# Nanobody side chains at the surface of an archaeal Lrp/AsnC regulator

The target is an archaeal Lrp/AsnC family transcriptional regulator, or possibly one domain of it.

Target sequence: MEKNEDYERILSTYYGENQVVAVMMLKIDTKEAEEIAKMIAKFDVVEELFMVTGEVDIILKARFENYKALKTFILDLNTVKGIKETKTMTVVTPFKENGTVLFSQ

Starting nanobody, numbered sequentially along the chain: DVQLQESGGGSVQAGGSLTLSCTASGLGIIFIDVGWYRQAPGKERELIATISYLRKANYKDSVQGRFIITRDNTGDNTKSTVTLQMNRLKPEDTAVYYCNTYNVFTEKETWGQGTRVTVSS

In silico complex, binder last:
Amino acid sequence: MEKNEDYERILSTYYGENQVVAVMMLKIDTKEAEEIAKMIAKFDVVEELFMVTGEVDIILKARFENYKALKTFILDLNTVKGIKETKTMTVVTPFKENGTVLFSQ
Amino acid sequence: DVQLQESGGGSVQAGGSLTLSCTASGLGIIFIDVGWYRQAPGKERELIATISYLRKANYKDSVQGRFIITRDNTGDNTKSTVTLQMNRLKPEDTAVYYCNTYNVFTEKETWGQGTRVTVSS
């Protein structure tokens, strides 16, 4: 119980209150995918952005100051012609990010 | 569509300070970089500062350390207020100052109306 409190304190310090990390999967018309990826790359909320193989075309990780900003970003992306589908998952607990372990040992 | 409105221009003696404000609204504005440009008489418009959603600022060398750009995205997430605090002003800072954004969703550049700053010796 005491060990779990230390773990959560470290995570709270690392992410700050109300911050949201999201992973988004985009299905995009193939001919437009590179152009749309370059557009998305211009937002500093987007920390990682990859064109991938499989059923989706782009996977990105983004960080928002609150859930309202995430929701606004999703709505803004949905206005882009060529984006067929978006799927968004919020990160519940980050264990490792950018090569950094996020829990105490 | 994005709307930009500047304010805060005026006249000041060299060494003085002024604060410019740019109120921005529209599609995607909270995620879009906002820039300040200036145009001195007979010269081309030049970019002097930018600020991102995460408030990452970039400055032209000629204003680095004297000007401070800040950003507030409070409210309903459709508005931004971008402020340019100009300190230790010099006569060469005399110009019309414009805020500007490039909306990456619409590929459209938008400019404010401009606000005049005059710095006398």

All structures and binding effects described here are predicted by computation, not measured in the laboratory.

## Contacts of the three CDR loops

The F105Y replacement adds a hydroxyl to the binder's Phe105, a CDR3 residue resting against the target's Phe43, Asp76 and Val80. If it is introduced into the starting design, which is the first baseline, binding is predicted to weaken. The variant has no reliable placement on the target. The hydroxyl may be hard to accommodate as the loop sits in this design.

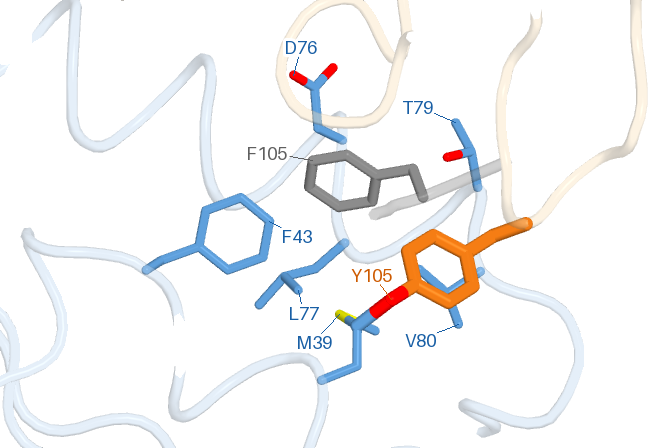
F105Y near target Phe43, Asp76 and Val80, with the old side chain in gray, the new one in orange and target residues in blue. Here and below, any dashes link polar atoms that lie close in one sampled model; the text counts only contacts that most of the models share.

L54Q alters the binder's Leu54 in CDR2, which touches the target's Asp44 and makes a backbone hydrogen bond with it. For this variant, predicted affinity falls relative to the baseline. Its position on the target is uncertain, and the long, flexible glutamine may fit poorly beside Asp44.

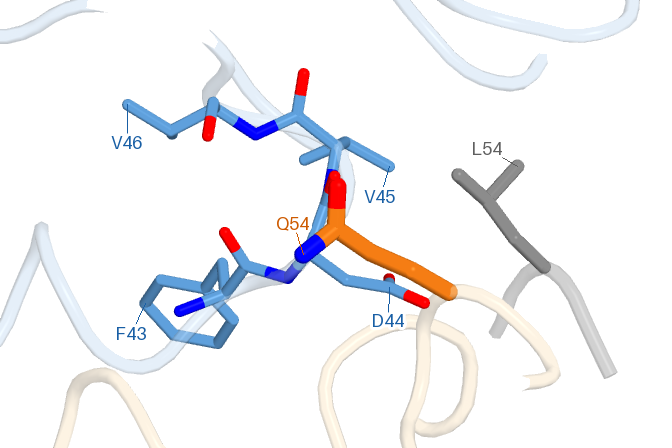
L54Q overlaid on the earlier design's pose, near target Asp44 and Val45.

Y53I replaces the neighboring Tyr53, whose ring lies against the target's Val45 and Glu65. When binding is computed, the result is a loss relative to the baseline. No dependable complex emerges, perhaps because a short, branched side chain cannot cover the same surface as the flat ring.

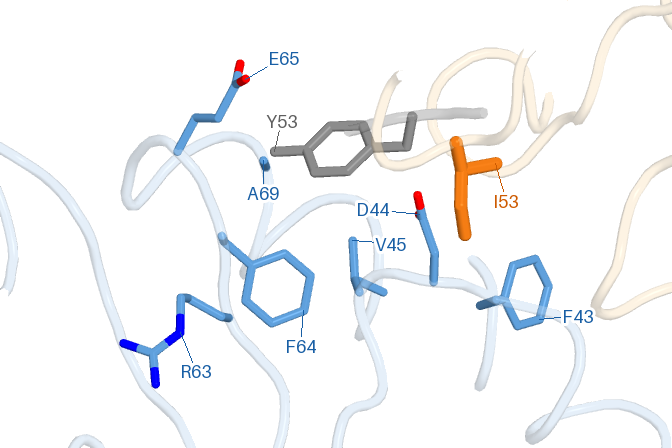
Y53I overlaid on the earlier design's pose, near target Val45 and Glu65.

G28A adds a methyl group to the binder's Gly28 in CDR1, whose backbone hydrogen-bonds to the target's Asp76. The binder bearing it underperforms the baseline in the prediction, and its binding geometry is unresolved. Glycine permits backbone angles that alanine disfavors, and this loop may need them.

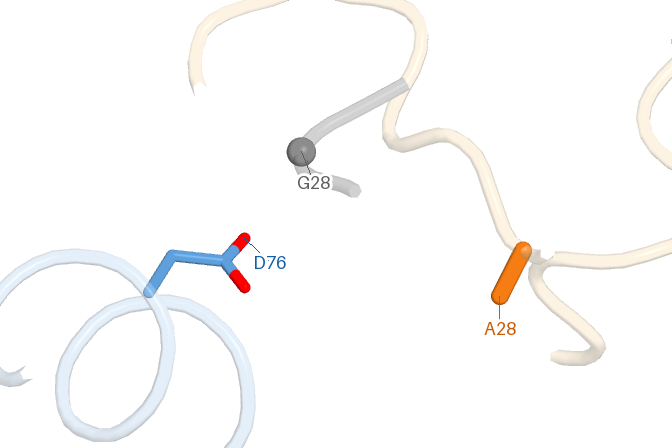
G28A overlaid on the earlier design's pose, beside target Asp76.

## CDR3 and CDR1 around the target's Phe43

V104P changes the binder's Val104 in CDR3, which contacts the target's Met39, Lys42 and Phe43. All told, the variant is predicted to bind more strongly, and it becomes the baseline. Pro104 keeps the Lys42 and Phe43 contacts. Hydrogen bonds appear elsewhere, between the backbone of binder Gly75 and target Lys68, and between binder Asn77 and target Thr72. Proline restricts the backbone, so it may hold CDR3 in a shape that seats the whole nanobody better.

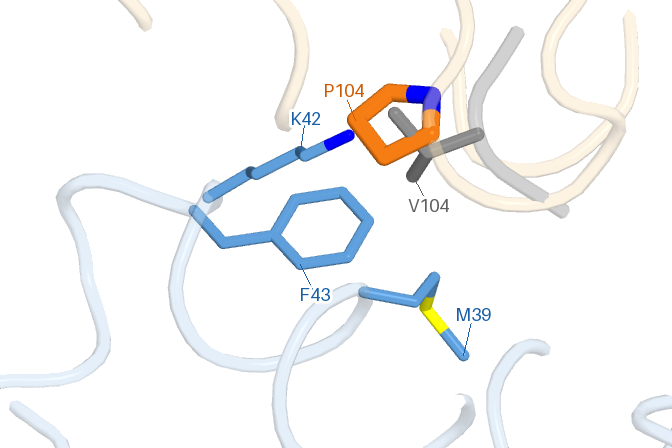
V104P with target Met39, Lys42 and Phe43.

I30F/F105L changes two binder loops. Ile30 in CDR1 only grazes the target's Thr72, while Phe105 now lies against the target's Met39, Phe43, Asp76, Leu77 and Val80. The variant is expected to bind worse than the baseline, and it cannot be placed with confidence. Crowding at position 30 or loss of the ring at 105 could be responsible.

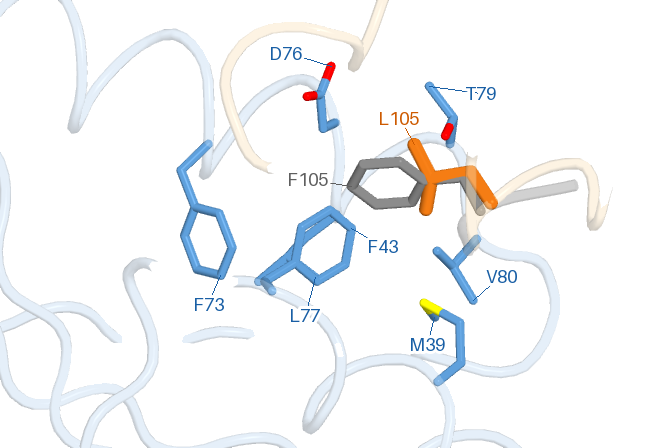
F105L, one of the two replacements, among target Met39, Phe43, Leu77 and Val80.

F105V puts a small, branched side chain in place of the binder's Phe105 in that same, largely nonpolar patch. If it is introduced, binding is predicted to weaken greatly. The model finds no trustworthy arrangement of the two chains. Valine is hydrophobic, but probably too short to reach from the target's Met39 across to Val80.

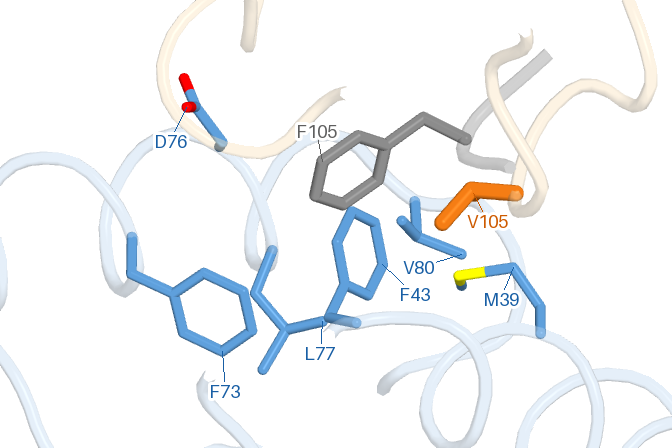
F105V overlaid on the earlier design's pose, among target Met39, Phe43, Leu77 and Val80.

F31I replaces the binder's Phe31 in CDR1, which touches the target's Phe43, Val45, Phe64, Ala69, Thr72 and Phe73. For this variant, predicted affinity stays about level, and the baseline retains Phe31. Isoleucine reaches only Phe43, Thr72 and Phe73. Elsewhere, binder Ser52, Asn77 and Phe105 gain contacts with target Asp44, Lys68 and Ile40, respectively. Binder Leu27 loses touch with target Asp76 and Thr79, and binder Gly75 loses its hydrogen bond. A smaller hydrophobic residue seems tolerable here, possibly because these shifts offset one another.

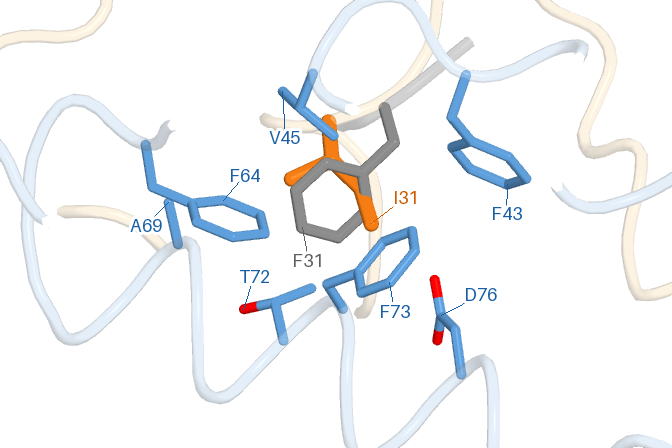
F31I among target Phe43, Val45, Phe64, Thr72 and Phe73.

Y53I/F105M exchanges two binder rings for nonaromatic side chains. Tyr53 contacts the target's Val45 and Glu65 and hydrogen-bonds to the Glu65 backbone, while Phe105 covers the patch beside the target's Phe43. The computed result is a large loss relative to the baseline, with no well-defined complex. Y53I was already unfavorable in the starting design, so methionine's share of the loss is unknown.

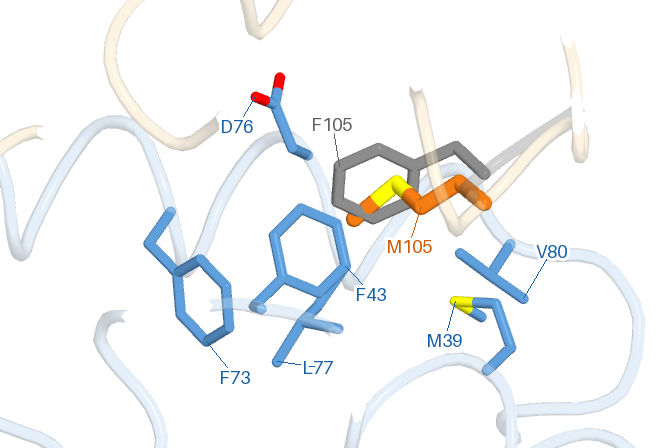
F105M, one of the two replacements, among target Met39, Phe43, Leu77 and Val80.

F105Y is next made alongside Pro104, where the binder's Phe105 touches the target's Met39, Phe43, Asp76, Leu77 and Val80. The binder bearing it is predicted to outperform the baseline and takes its place. Tyrosine keeps all of those partners, while binder Leu27 loses contact with target Thr79. No new hydrogen bond appears, so the contacts do not explain the gain. The earlier F105Y variant differs only in having Val104, which suggests that proline positions the loop to accept the hydroxyl.

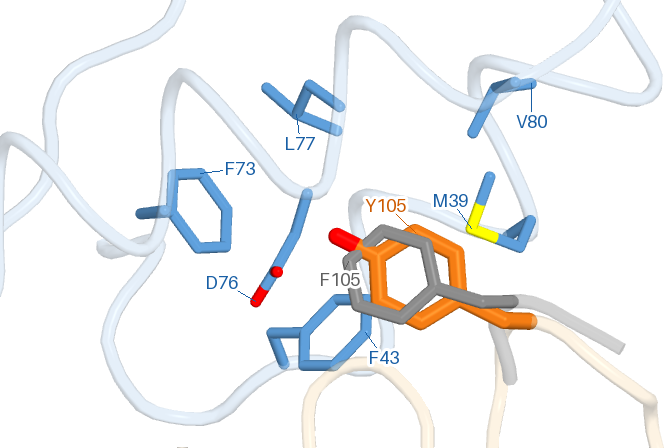
F105Y with target Met39, Phe43, Asp76, Leu77 and Val80.

I32V/S52L shortens the binder's Ile32 in CDR1, which leans on the target's Phe43, and enlarges Ser52 in CDR2, which brushes the target's Asp44. All told, the variant is predicted to bind far more weakly. It lacks a credible binding orientation. Valine may loosen the Phe43 contact, or leucine may crowd the charged Asp44, but the effects cannot be separated.

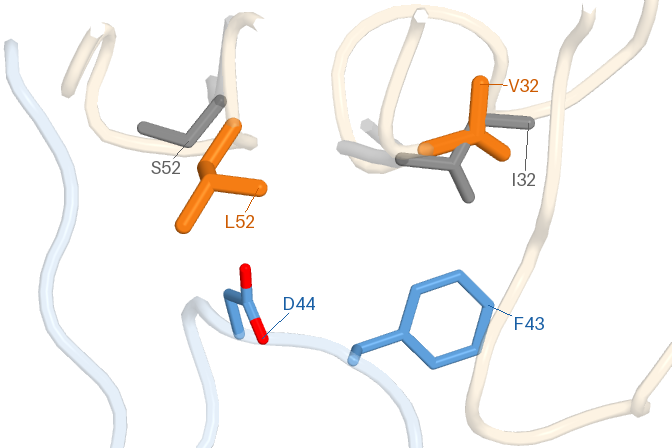
I32V/S52L overlaid on the earlier design's pose, near target Phe43 and Asp44.

L27I/Y102F alters the binder's Leu27 in CDR1, which touches the target's Asp76, and Tyr102 in CDR3, which hydrogen-bonds to the target's Lys42. The variant is expected to bind much worse, and its placement is uncertain. Both replacements look conservative, yet phenylalanine lacks the hydroxyl for that bond, and isoleucine branches closer to the backbone than leucine. Either difference could matter.

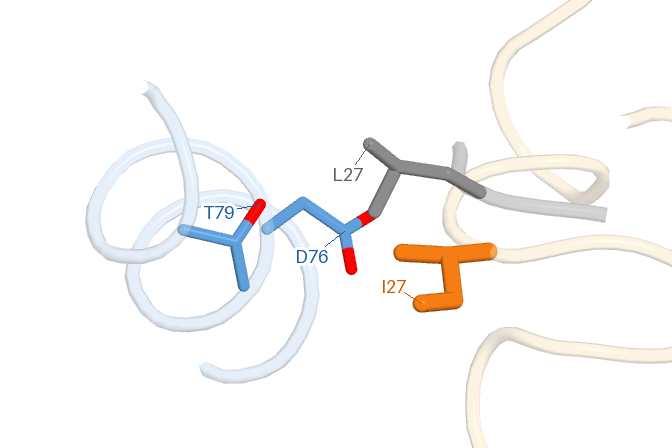
L27I, one of the two replacements, overlaid on the earlier design's pose near target Asp76 and Thr79.

## The surface from Lys42 and Asp44 to Glu65

Y53R replaces the binder's Tyr53, which now contacts the target's Val45, Glu65 and Ala69 and hydrogen-bonds to the Glu65 backbone. If it is introduced, predicted binding weakens sharply. No reliable complex is obtained. Although arginine could pair with the nearby acidic residues, this site appears to depend more on the ring's shape and nonpolar surface.

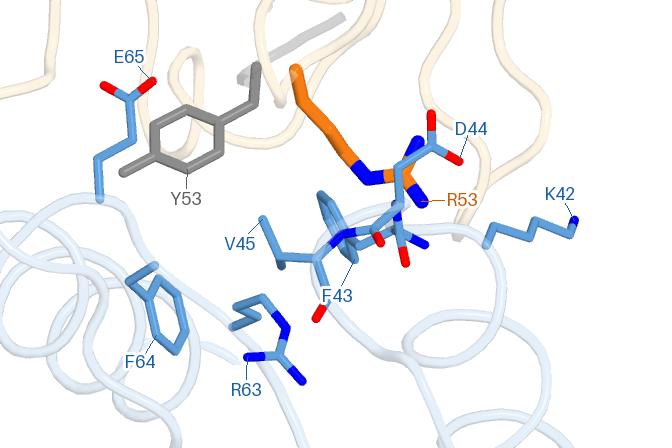
Y53R overlaid on the earlier design's pose, near target Asp44, Val45 and Glu65.

Y53R/R55Y swaps the binder's Tyr53 with Arg55, which forms a salt bridge with the target's Glu65. For this variant, predicted affinity falls far below the baseline, and the binding mode is unresolved. The loop keeps its composition, but a ring at 55 apparently cannot stand in for one at 53, and it cannot form the salt bridge.

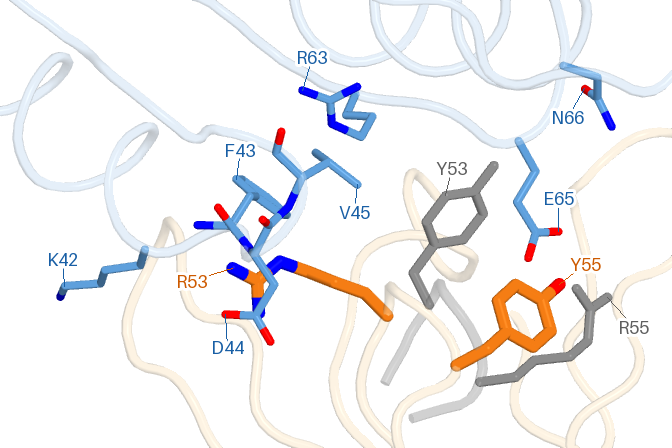
Y53R/R55Y overlaid on the earlier design's pose, near target Asp44, Val45 and Glu65.

Y53L/L54H changes both the binder's Tyr53 and the adjacent Leu54, which now rests against the target's Glu65. The modelled result is a large loss of binding relative to the baseline, with no convincing placement. Leucine offers neither ring nor hydroxyl at 53, consistent with the other losses there, although histidine may also contribute.

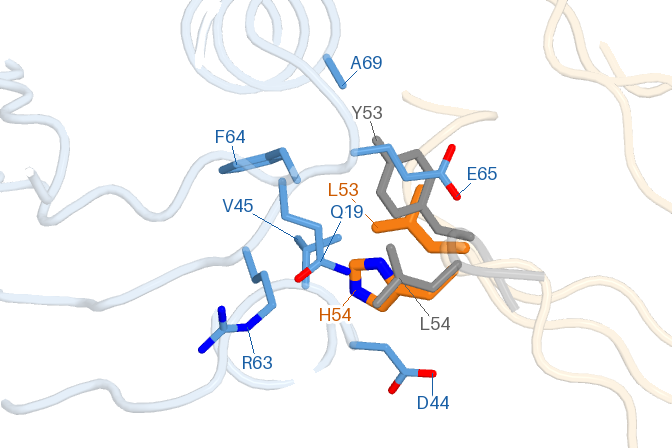
Y53L/L54H overlaid on the earlier design's pose, near target Asp44, Val45 and Glu65.

P104E introduces a negative charge at the binder's Pro104, which in this baseline touches the target's Met39, Lys42 and Phe43. The binder bearing it is predicted to underperform the baseline by a wide margin. Its position on the target is ill defined. Any attraction to Lys42 is probably outweighed by freeing the backbone and setting a charge against nonpolar residues.

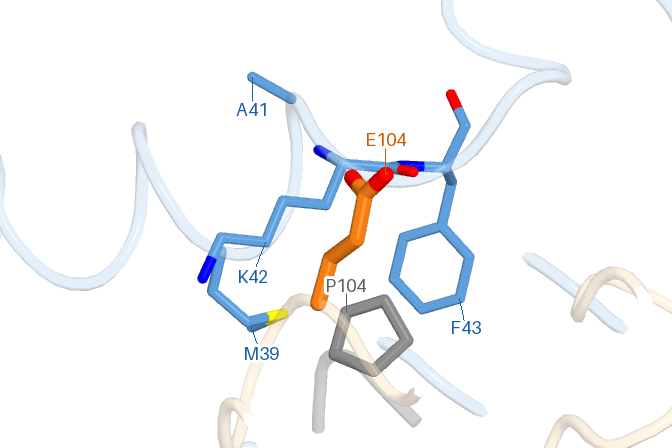
P104E overlaid on the earlier design's pose, near target Met39, Lys42 and Phe43.

F31Q/Y53I removes the binder's Phe31 ring from among the target's Phe43, Phe64 and Phe73, and the Tyr53 ring from beside Val45 and Glu65. All told, the variant is predicted to bind far more weakly, and no dependable structure results. A polar amide should suit the hydrophobic site poorly, but the accompanying Y53I prevents a separate judgment of glutamine.

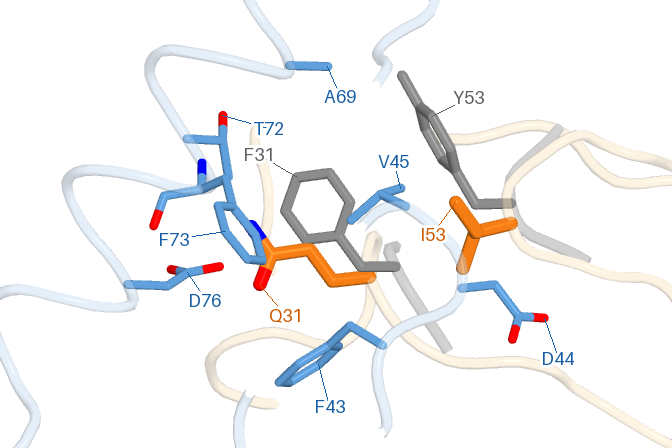
F31Q/Y53I overlaid on the earlier design's pose, near target Phe43, Val45 and Phe73.

L54S/A57T changes the binder's Leu54, which lies against the target's Glu65, and Ala57, a CDR2 residue with no consistent target contact. The variant is expected to bind better, and both replacements enter the baseline. Ser54 hydrogen-bonds to the target's Asp44 through both backbone and side chain, while Thr57 makes no lasting contact. In the framework, binder Asp76 gains a contact with target Lys68. A short hydroxyl side chain plausibly meets Asp44 where the longer glutamine did not, although an indirect contribution from Thr57 cannot be excluded.

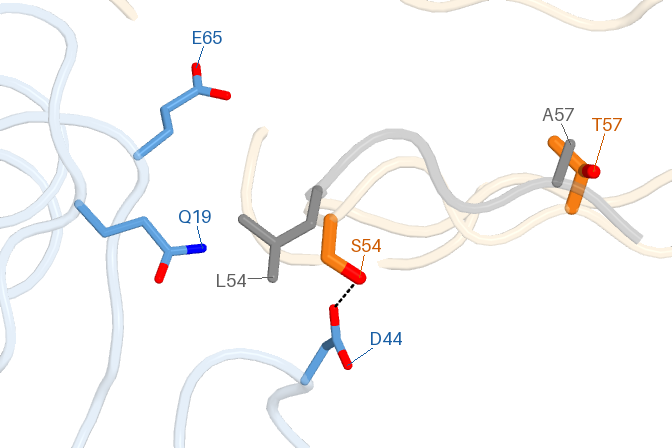
L54S/A57T with target Gln19, Asp44 and Glu65.

## The interface as a whole

The best design carries L54S/A57T/V104P/F105Y. It is predicted to bind far better than the starting nanobody, with moderate confidence in the modelled interface.

Final sequence: DVQLQESGGGSVQAGGSLTLSCTASGLGIIFIDVGWYRQAPGKERELIATISYSRKTNYKDSVQGRFIITRDNTGDNTKSTVTLQMNRLKPEDTAVYYCNTYNPYTEKETWGQGTRVTVSS

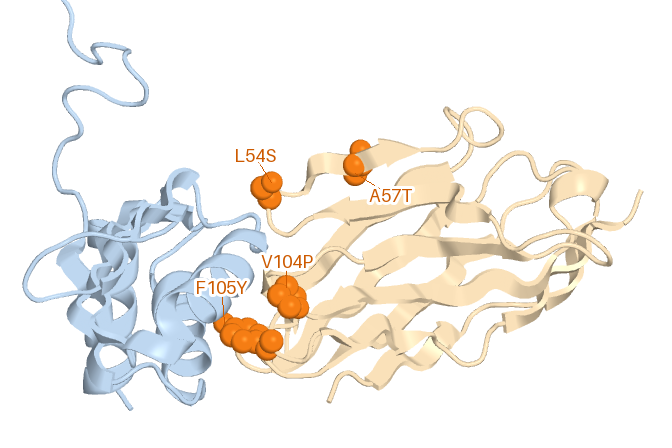
The final complex, with the target in pale blue, the binder in pale orange and side chains that differ from the start as orange spheres.

The predictions favor a binder that surrounds the target's Phe43 with largely nonpolar side chains, here at positions 31, 32, 104 and 105. Position 31 accepts phenylalanine or isoleucine. Proline is preferred at 104, and an aromatic ring at 105, where tyrosine surpasses phenylalanine with Pro104 but not with Val104.

In CDR2, the predictions favor Tyr53 against the target's Val45 and Glu65. The best design flanks it with Ser54, hydrogen-bonded to target Asp44, and Arg55, paired with target Glu65. Its framework adds a salt bridge from binder Asp76 to target Lys68 and a hydrogen bond from binder Asn77 to target Thr72.

The predictions argue against isoleucine or arginine at 53, valine at 105, glutamate at 104 and, in the starting design, alanine at 28 or glutamine at 54. Changes at 27, 30, 32, 52 and 102 also warrant caution, although they were tested only in pairs.